# Editing a nanobody against a Fusarium CFEM domain protein

The surface this nanobody covers is a patchwork of loops, strands and helix edges, mixing charged side chains, aromatic rings and exposed backbone. It belongs to an extracellular membrane CFEM domain-containing protein from the Fusarium oxysporum species complex. All structures and binding effects here are computed by a predictive model, not measured.

Target sequence: MQFLSLLVLLAPVASSCGDNTYRCKNPDKSTAEEQAVTTKICSSLGNGYCYCNHRAEWFCDTFGEDINKFKRSCEDQGENWYWVDC

Starting nanobody: QVQLVESGGGLAKPGGSLRLSCVATGTLSRKNTKGWYRQAPGKDRELVAEISTSGDPDYADSVKGRFTISRDDAKNAVYLQMSDLKSEDTAVYYCNIIDLRIIGGSKIVTEYWGQGTRVTVSS

Predicted structure:
């Protein structure tokens, strides 16, 4: 059906995480809170997402200047905020 | 330096139980995430469970309702209670700790791994 085909084309395409894929973490926060922060920053940079099978979480797929912007933005969320790679 | 020592692995029957323990030697910060990963033959290592400093656990879908992670910060320890074991749970289980130290405003992140403890579930 054309409507379903158009909707599939607009659906997010999940991909495996490769190089330069990152997630925000905080040892005082739940996984859901970490995901919300990761999603906010990743979307603000206009980057895509990937699923990291190794860590069982969604990561931001970064490139170029966005690599350091993402890492800095995680750390800027607060004292205990940092980032991990897949 | 910090070393992680796992124990409690072994042979179990389907439906059985095992309790894995991991004790860190050395000094961790007060801010760390502890967890368990596993690697089955021919497969990539995958997260099984992790637990925040505040005690919030997260589990892989495949173990939800069967496994329970807990931590004992006085002993620098993390535990995995495994119940209703299945053949699919056969793997080497690795303790993992991600330690965050903040020194003079700098964030130092160190990820520690154990050597692994083997779990075999066979009928």
């Amino acid at each position: 059906m054309q409507f379903l085909s158009l909707l599939v084309l607009l659906a997010p395409v999940a991909s495996s995480c490769g190089d330069n894929t990152y997630r925000c973490k905080n040892p005082d926060k739940s996984t859901a809170e970490e995901q919300a922060v990761t999603t906010k920053i990743c979307s603000s940079l206009g980057n895509g997402y990937c699923y990291c099978n190794h860590r069982a979480e969604w990561f931001c797929d970064t490139f170029g200047e966005d690599i350091n912007k993402f890492k800095r933005s995680c750390e800027d969320q607060g004292e205990n905020w940092y980032w991990v790679d897949c | 330096q910090v070393q992680l020592v796992e124990s409690g692995g072994g042979l179990a029957k389907p439906g059985g139980s095992l309790r894995l323990s991991c004790v860190a030697t050395g000094t961790l910060s007060r801010k760390n995430t502890k967890g368990w990963y596993r690697q089955a033959p021919g497969k990539d290592r995958e997260l099984v469970a992790e637990i925040s400093t505040s005690g919030d656990p997260d589990y892989a879908d495949s173990v939800k309702g069967r496994f329970t992670i807990s931590r004992d910060d006085a002993k620098n320890a993390v535990y995995l209670q495994m119940s209703d074991l299945k053949s699919e749970d056969t793997a080497v289980y690795y303790c993992n700790i991600i330690d965050l130290r903040i020194i003079g405003g700098s964030k130092i992140v160190t990820e520690y791994w154990g050597q692994g403890t083997r779990v075999t579930v066979s009928s």

Numbering runs sequentially along each chain, not by an antibody scheme. Each variant is built on the current lead, the best design so far, and edited residues always belong to the binder.

## Arginine in place of Ile98

Ile98, in CDR3, rests against the target's Tyr82. Predicted affinity falls far below that of the starting design, which remains the lead. Arginine hydrogen-bonds to Tyr82 but brings positive charge near the target's Lys25 and Arg55, so repulsion is the likely cost.

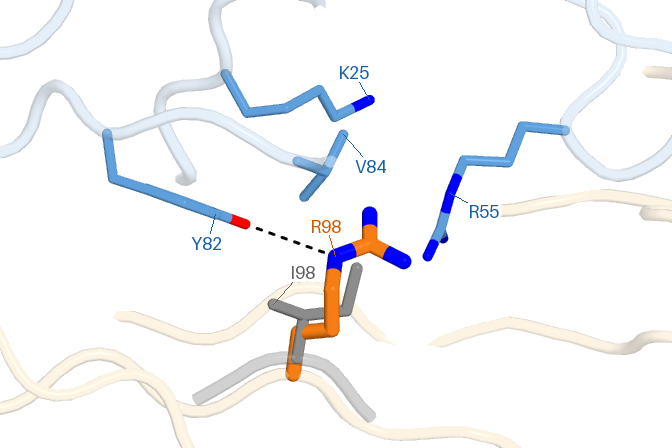
Arginine in place of Ile98 near Lys25, Arg55 and Tyr82, with the old side chain gray, the new one orange and target residues blue. Dashes in these pictures mark polar contacts in a single prediction; only those that persist from model to model count as bonds in the text.

## Phenylalanine in place of Leu100

Leu100, also in CDR3, nestles among the target's Pro27, Asn80 and Tyr82. The edit weakens predicted binding and is dropped. The ring reaches the same residues, so the contacts don't explain the loss.

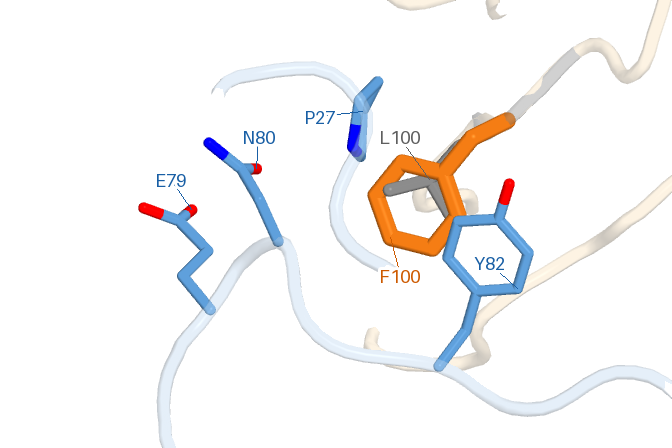
Phenylalanine in place of Leu100, with the target's Pro27, Asn80 and Tyr82.

## Asparagine in place of Ser52

Ser52, in CDR2, only grazes the target's Pro27 and Lys29. Compared with the current lead, this variant is predicted to gain affinity, and it takes over. The longer amide lies against Pro27 and hydrogen-bonds to the Lys29 backbone, apparently outweighing the contact that binder Asp56 loses with target Ser30.

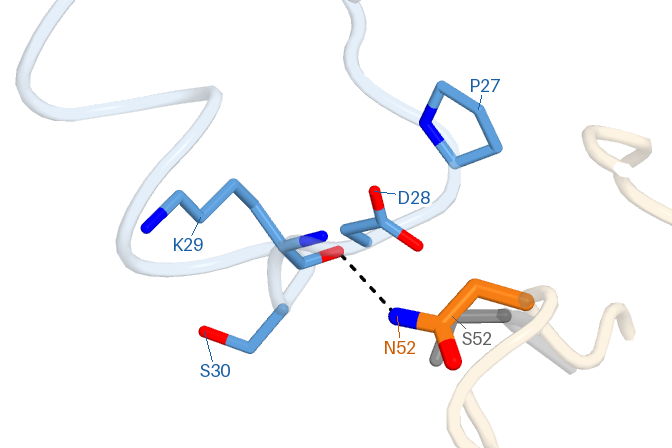
Asparagine in place of Ser52, beside target residues Pro27 to Ser30.

## Lysine in place of Glu111

Glu111, in CDR3, forms a salt bridge with the target's Arg55. The lysine variant is expected to bind much more weakly and is discarded. Lysine pairs with the target's Asp85 while binder Glu50 picks up Arg55, but these bridges seem poor substitutes for the original.

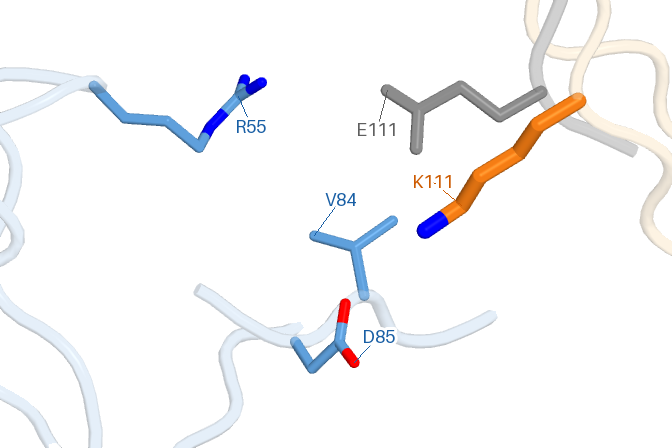
Lysine in place of Glu111, with the target's Arg55 and Asp85.

## Serine in place of Asn52 and Thr53, threonine in place of Pro57, asparagine in place of Asp58

In CDR2, Asn52 and Thr53 hold the target's Pro27 loop, Pro57 has no steady partner, and Asp58 touches target Thr31 near the like-charged Glu57. The prediction is a decline, so the lead stands. Asn58 hydrogen-bonds to Glu57, but Ser52 gives up the Lys29 backbone bond. That loss may contribute, though no edit is isolated.

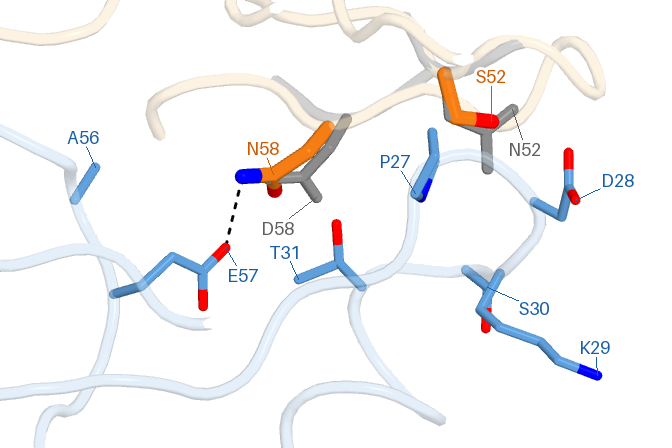
Serine in place of Asn52 and asparagine in place of Asp58, with the target's Pro27, Lys29, Thr31 and Glu57.

## Phenylalanine in place of Leu100, with Asn52 present

Leu100 still contacts the target's Pro27, Asn80 and Tyr82. The edit again weakens modelled binding, and leucine stays. This time the ring misses Pro27, and binder Lys31 loses target Asn80. Both attempts suggest that leucine's shape fits better.

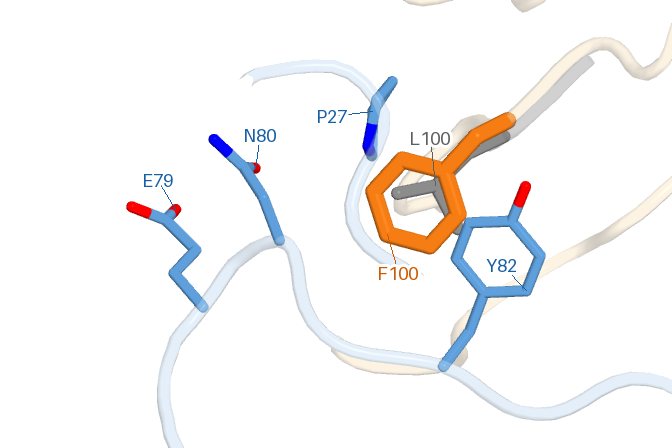
Phenylalanine in place of Leu100, among the target's Pro27, Glu79, Asn80 and Tyr82.

## Arginine in place of Ser54

Ser54, in CDR2, just brushes the target's Pro27 and Asp28. Arginine is predicted to enhance affinity over the current lead and is carried forward. It lies along Asp28, bonds to its backbone and forms a salt bridge with target Glu33. Binder Thr53 adds hydrogen bonds to Pro27 and Asp28, although Asn52 slips off Pro27. A long, positive side chain plausibly suits this acidic edge.

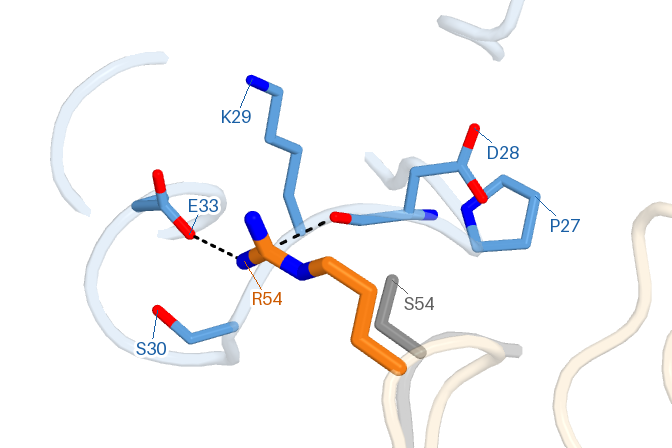
Arginine in place of Ser54, with the target's Asp28 and Glu33.

## Phenylalanine in place of Asp56

Asp56, in CDR2, now hardly reaches the target's Ser30. This variant is predicted to bind more weakly than the current lead, which is retained. The ring settles on Ser30, but Thr53 and Arg54 lose their newly gained hydrogen bonds, probably a poor trade in this setting.

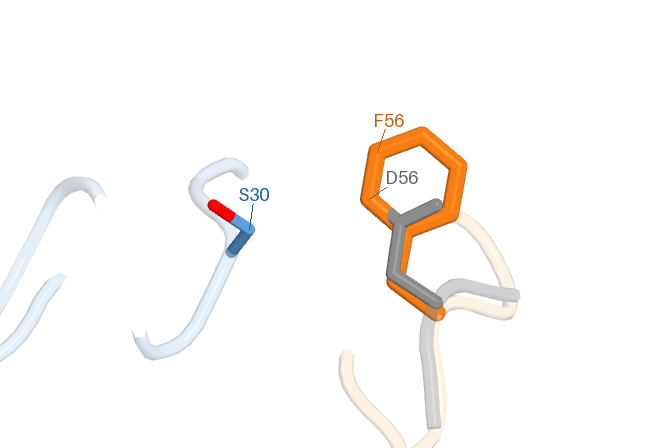
Phenylalanine in place of Asp56, beside the target's Ser30.

## Phenylalanine in place of Lys31, tyrosine in place of Asn32, valine in place of Thr33, leucine in place of Asp58

In CDR1, Lys31 forms a salt bridge with the target's Asp28 and touches Pro27 and Asn80, while Asn32 and Thr33 make only glancing contact. Asp58 rests on target Thr31. Computed affinity drops sharply, and the set is rejected.

Tyr32 reaches Pro27 and Asp28, but Phe31 finds no steady partner. The pose shifts, and framework residues Tyr37 and Leu47 lose their hydrogen bonds to the target's Arg55 and His54. Losing Lys31 is one plausible cause among several.

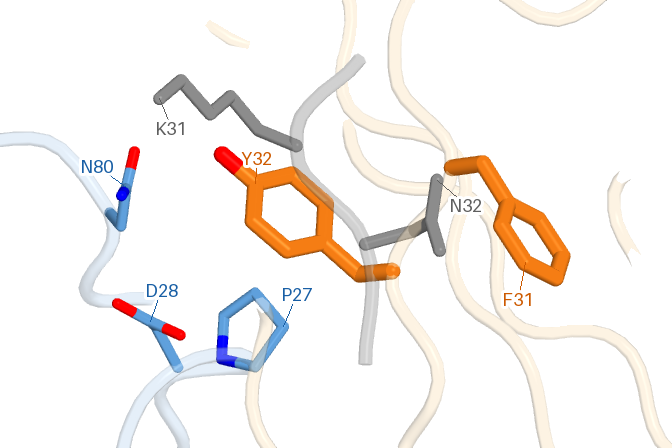
Phenylalanine in place of Lys31 and tyrosine in place of Asn32 near the target's Pro27, Asp28 and Asn80, with the old binder overlaid on the new pose.

## Valine in place of Asn32

Asn32 skims the target's Pro27. The edit has essentially no effect on predicted binding, and the lead keeps asparagine. Valine is equally peripheral, suggesting that neither side chain contributes much.

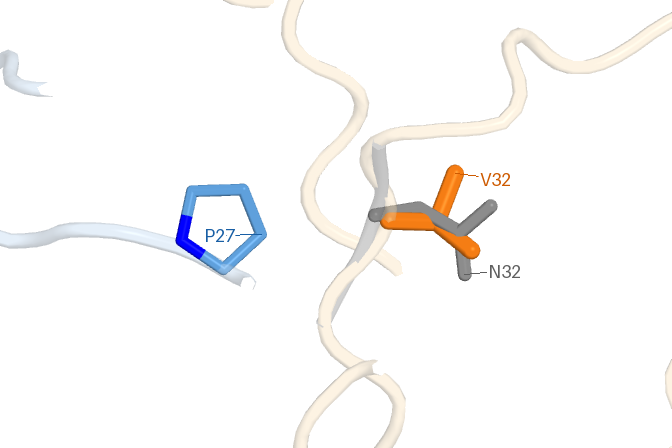
Valine in place of Asn32, near the target's Pro27.

## Phenylalanine in place of Asp56, asparagine in place of Asp58, leucine in place of Ile98, arginine in place of Ile108

Asp56 grazes the target's Ser30, Asp58 sits by Thr31 and Glu57, and Ile98 touches Tyr82. Ile108, in CDR3, has no steady contact. Together the edits are predicted to enhance affinity, and all enter the new lead.

Phe56 covers Ser30, Asn58 replaces a like-charge pairing with a hydrogen bond to Glu57, and Leu98 packs against the target's Lys25 and Val84. Arg108 stays unengaged, and binder Arg54 loses its bridge to Glu33. Relieved repulsion and better packing may both help, but the credit belongs to the set, especially since Phe56 alone was unfavorable.

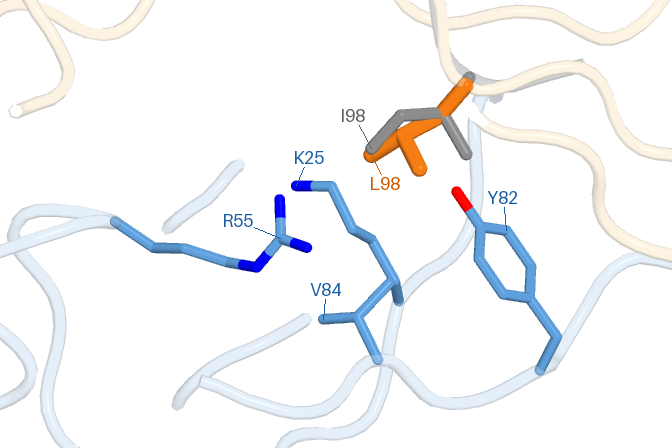
Leucine in place of Ile98, with the target's Lys25, Tyr82 and Val84.

## Serine in place of Thr53 and Arg54, aspartate in place of Phe56, arginine in place of Lys107

Thr53, Arg54 and Phe56 contact the target's Pro27, Asp28 and Ser30, respectively. Lys107, in CDR3, hydrogen-bonds to the backbone of target Glu75, Gly78, Glu79 and Trp81. The variant is expected to show weaker binding than the current lead, which stays. Ser53 and Arg107 preserve their predecessors' contacts, so the looser touch of Ser54 and Asp56 is the likelier explanation.

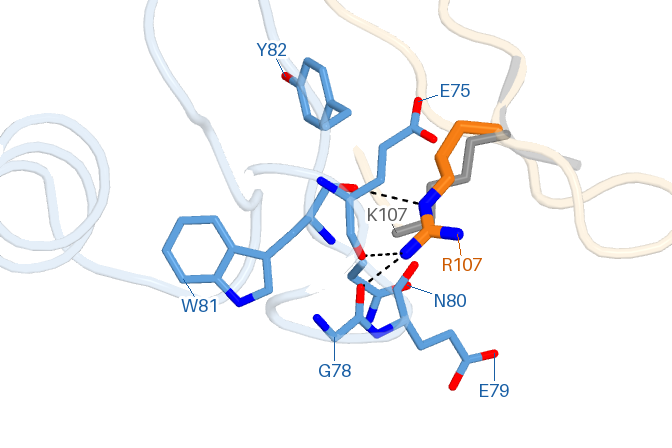
Arginine in place of Lys107, with the target's Glu75, Gly78, Glu79 and Trp81.

## Proline in place of Glu111

Glu111 still pairs with the target's Arg55. Predicted affinity shows a steep decline, and glutamate is kept. Proline makes no steady contact, and framework packing on the target's His54 and Ala56 thins. Proline may also strain the backbone, but losing the Arg55 bridge is common to both replacements here.

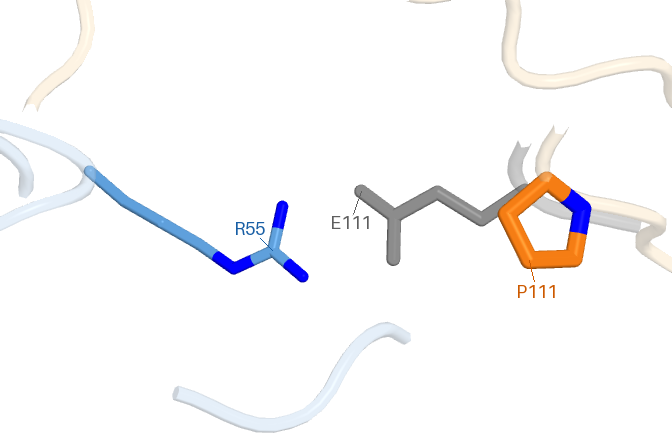
Proline in place of Glu111, near the target's Arg55.

## Aspartate in place of Glu50

Glu50, in CDR2, forms a salt bridge with the target's Lys25 despite lying near Glu34. The edit greatly weakens predicted binding and is discarded. Aspartate loses Lys25 and sits near the target's acidic Glu57, while binder Arg45 and Trp113 leave target His54. The charge is unchanged, so reach probably matters.

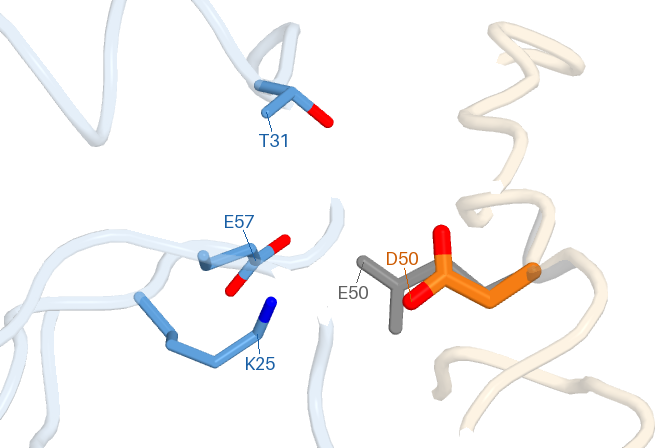
Aspartate in place of Glu50, with the target's Lys25 and Glu57.

## Glutamine in place of Asn32, serine in place of Asn52, phenylalanine in place of Arg54, tryptophan in place of Ile102

Asn32 skims the target's Pro27, Asn52 holds Pro27 and Lys29, Arg54 lies on Asp28, and CDR3's Ile102 meets Glu79. Against the current lead, the set is predicted to reduce affinity greatly, and it goes no further. Trp102 adds target Asn80, but Ser52 loses the Lys29 bond and Phe54 offers Asp28 no complementary charge. Either loss could contribute.

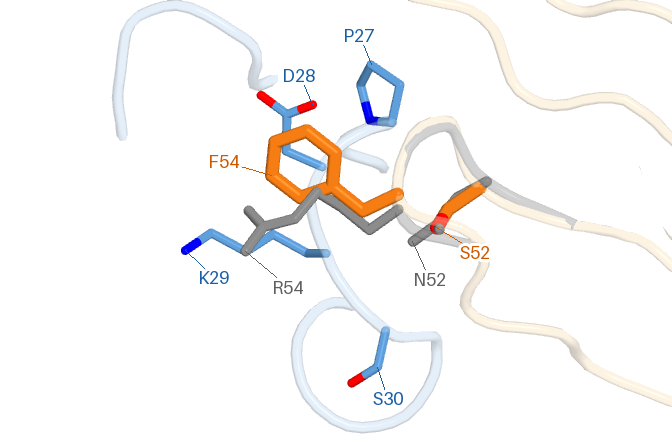
Serine in place of Asn52 and phenylalanine in place of Arg54, along target residues Pro27 to Ser30.

## Tryptophan in place of Asn58

Asn58 touches the target's Thr31 and hydrogen-bonds to Glu57. The tryptophan variant is expected to bind more weakly, so asparagine stays. The indole reaches Thr31 and Ala56 but forfeits the bond, while binder Leu47 and Phe56 lose target Ala56 and Ser30. Its bulk seems to crowd its neighbors.

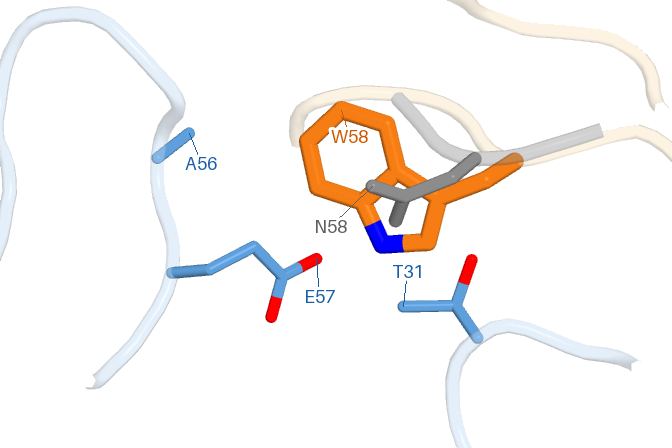
Tryptophan in place of Asn58, with the target's Thr31, Ala56 and Glu57.

## Histidine in place of Asn32, leucine in place of Arg54, glutamine in place of Asn58, isoleucine in place of Leu100

Asn32 and Leu100 border the target's Pro27, Arg54 lies on Asp28, and Asn58 bonds to Glu57. Computed affinity takes a large drop, leaving the lead unchanged. Gln58 adds a bond to the target's Ala56 backbone, but Ile100, Lys31 and Thr53 all lose their packing on Pro27. Uncovering that proline may be costly, though the edits can't be separated.

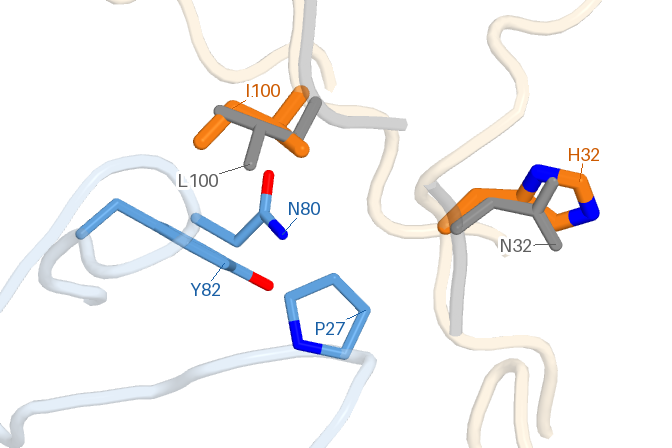
Isoleucine in place of Leu100 and histidine in place of Asn32, with the target's Pro27, Asn80 and Tyr82.

## Glycine in place of Phe56, serine in place of Asn58, phenylalanine in place of Leu98, glutamine in place of Lys107

Phe56 covers the target's Ser30, Asn58 bonds to Glu57, Leu98 meets Lys25 and Val84, and Lys107 grips the backbone around Gly78. These edits severely weaken modelled binding and are dropped. Phe98 adds Tyr82, but Gly56 loses contact, Ser58 bonds to Thr31 instead, and Gln107 keeps only Trp81. A neutral amide probably holds that backbone less well than a cation, although the other edits may share the blame.

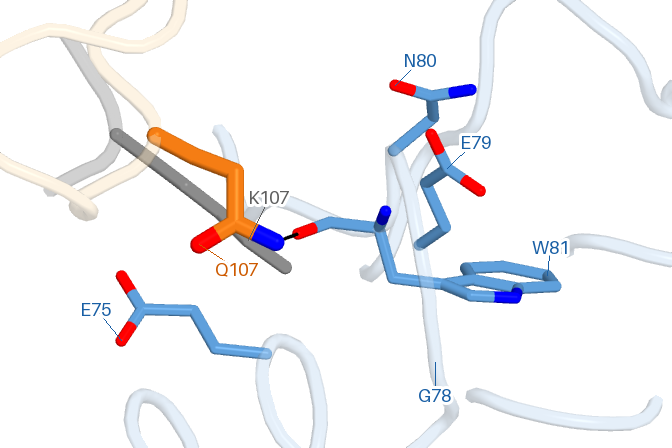
Glutamine in place of Lys107, with the target's Glu75, Gly78, Glu79 and Trp81.

## Arginine in place of Lys31, histidine in place of Asn52, isoleucine in place of Thr53, valine in place of Leu100

All of the original residues touch the target's Pro27. The variant is predicted to have far lower affinity than the current lead and is not kept. Its placement on the target is too uncertain to read contacts from, so the cause remains open.

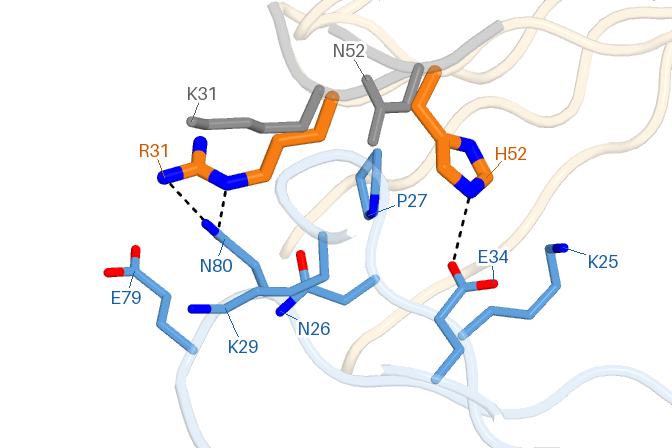
Histidine in place of Asn52 and arginine in place of Lys31, near the target's Pro27, Lys29 and Asn80.

## What this target wants from a binder

The best design carries Asn52, Arg54, Phe56, Asn58, Leu98 and Arg108. Its modelled interface is confident, and it is predicted to bind far better than the start.

Final nanobody: QVQLVESGGGLAKPGGSLRLSCVATGTLSRKNTKGWYRQAPGKDRELVAEINTRGFPNYADSVKGRFTISRDDAKNAVYLQMSDLKSEDTAVYYCNILDLRIIGGSKRVTEYWGQGTRVTVSS

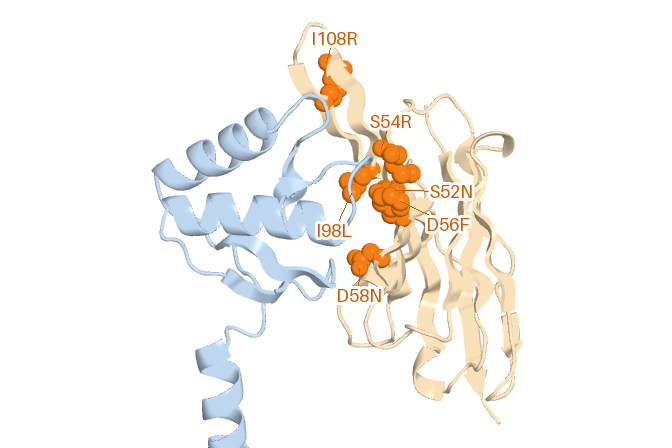
The final complex, with the target pale blue, the binder pale orange and side chains that differ from the start shown as orange spheres.

The predictions favor glutamates at binder positions 50 and 111 to meet the target's Lys25 and Arg55, with an uncharged aliphatic residue at 98. Around the target's Pro27 loop, they favor Asn52 for backbone bonding, Arg54 along Asp28, and Leu100 for a snug fit.

Combined edits give weaker support for Lys31 against Asp28, a cation at 107 against the backbone around Gly78, and a small neutral amide at 58 beside Glu57. Phe56 is favored only as part of a set. The framework's Tyr37, Arg45, Leu47 and Trp113, never edited, surround the target's His54.

The predictions argue against positive charge at 98 or 111, proline at 111, a shorter acid at 50, and bulky rings at 58 or 100, even when those changes add contacts.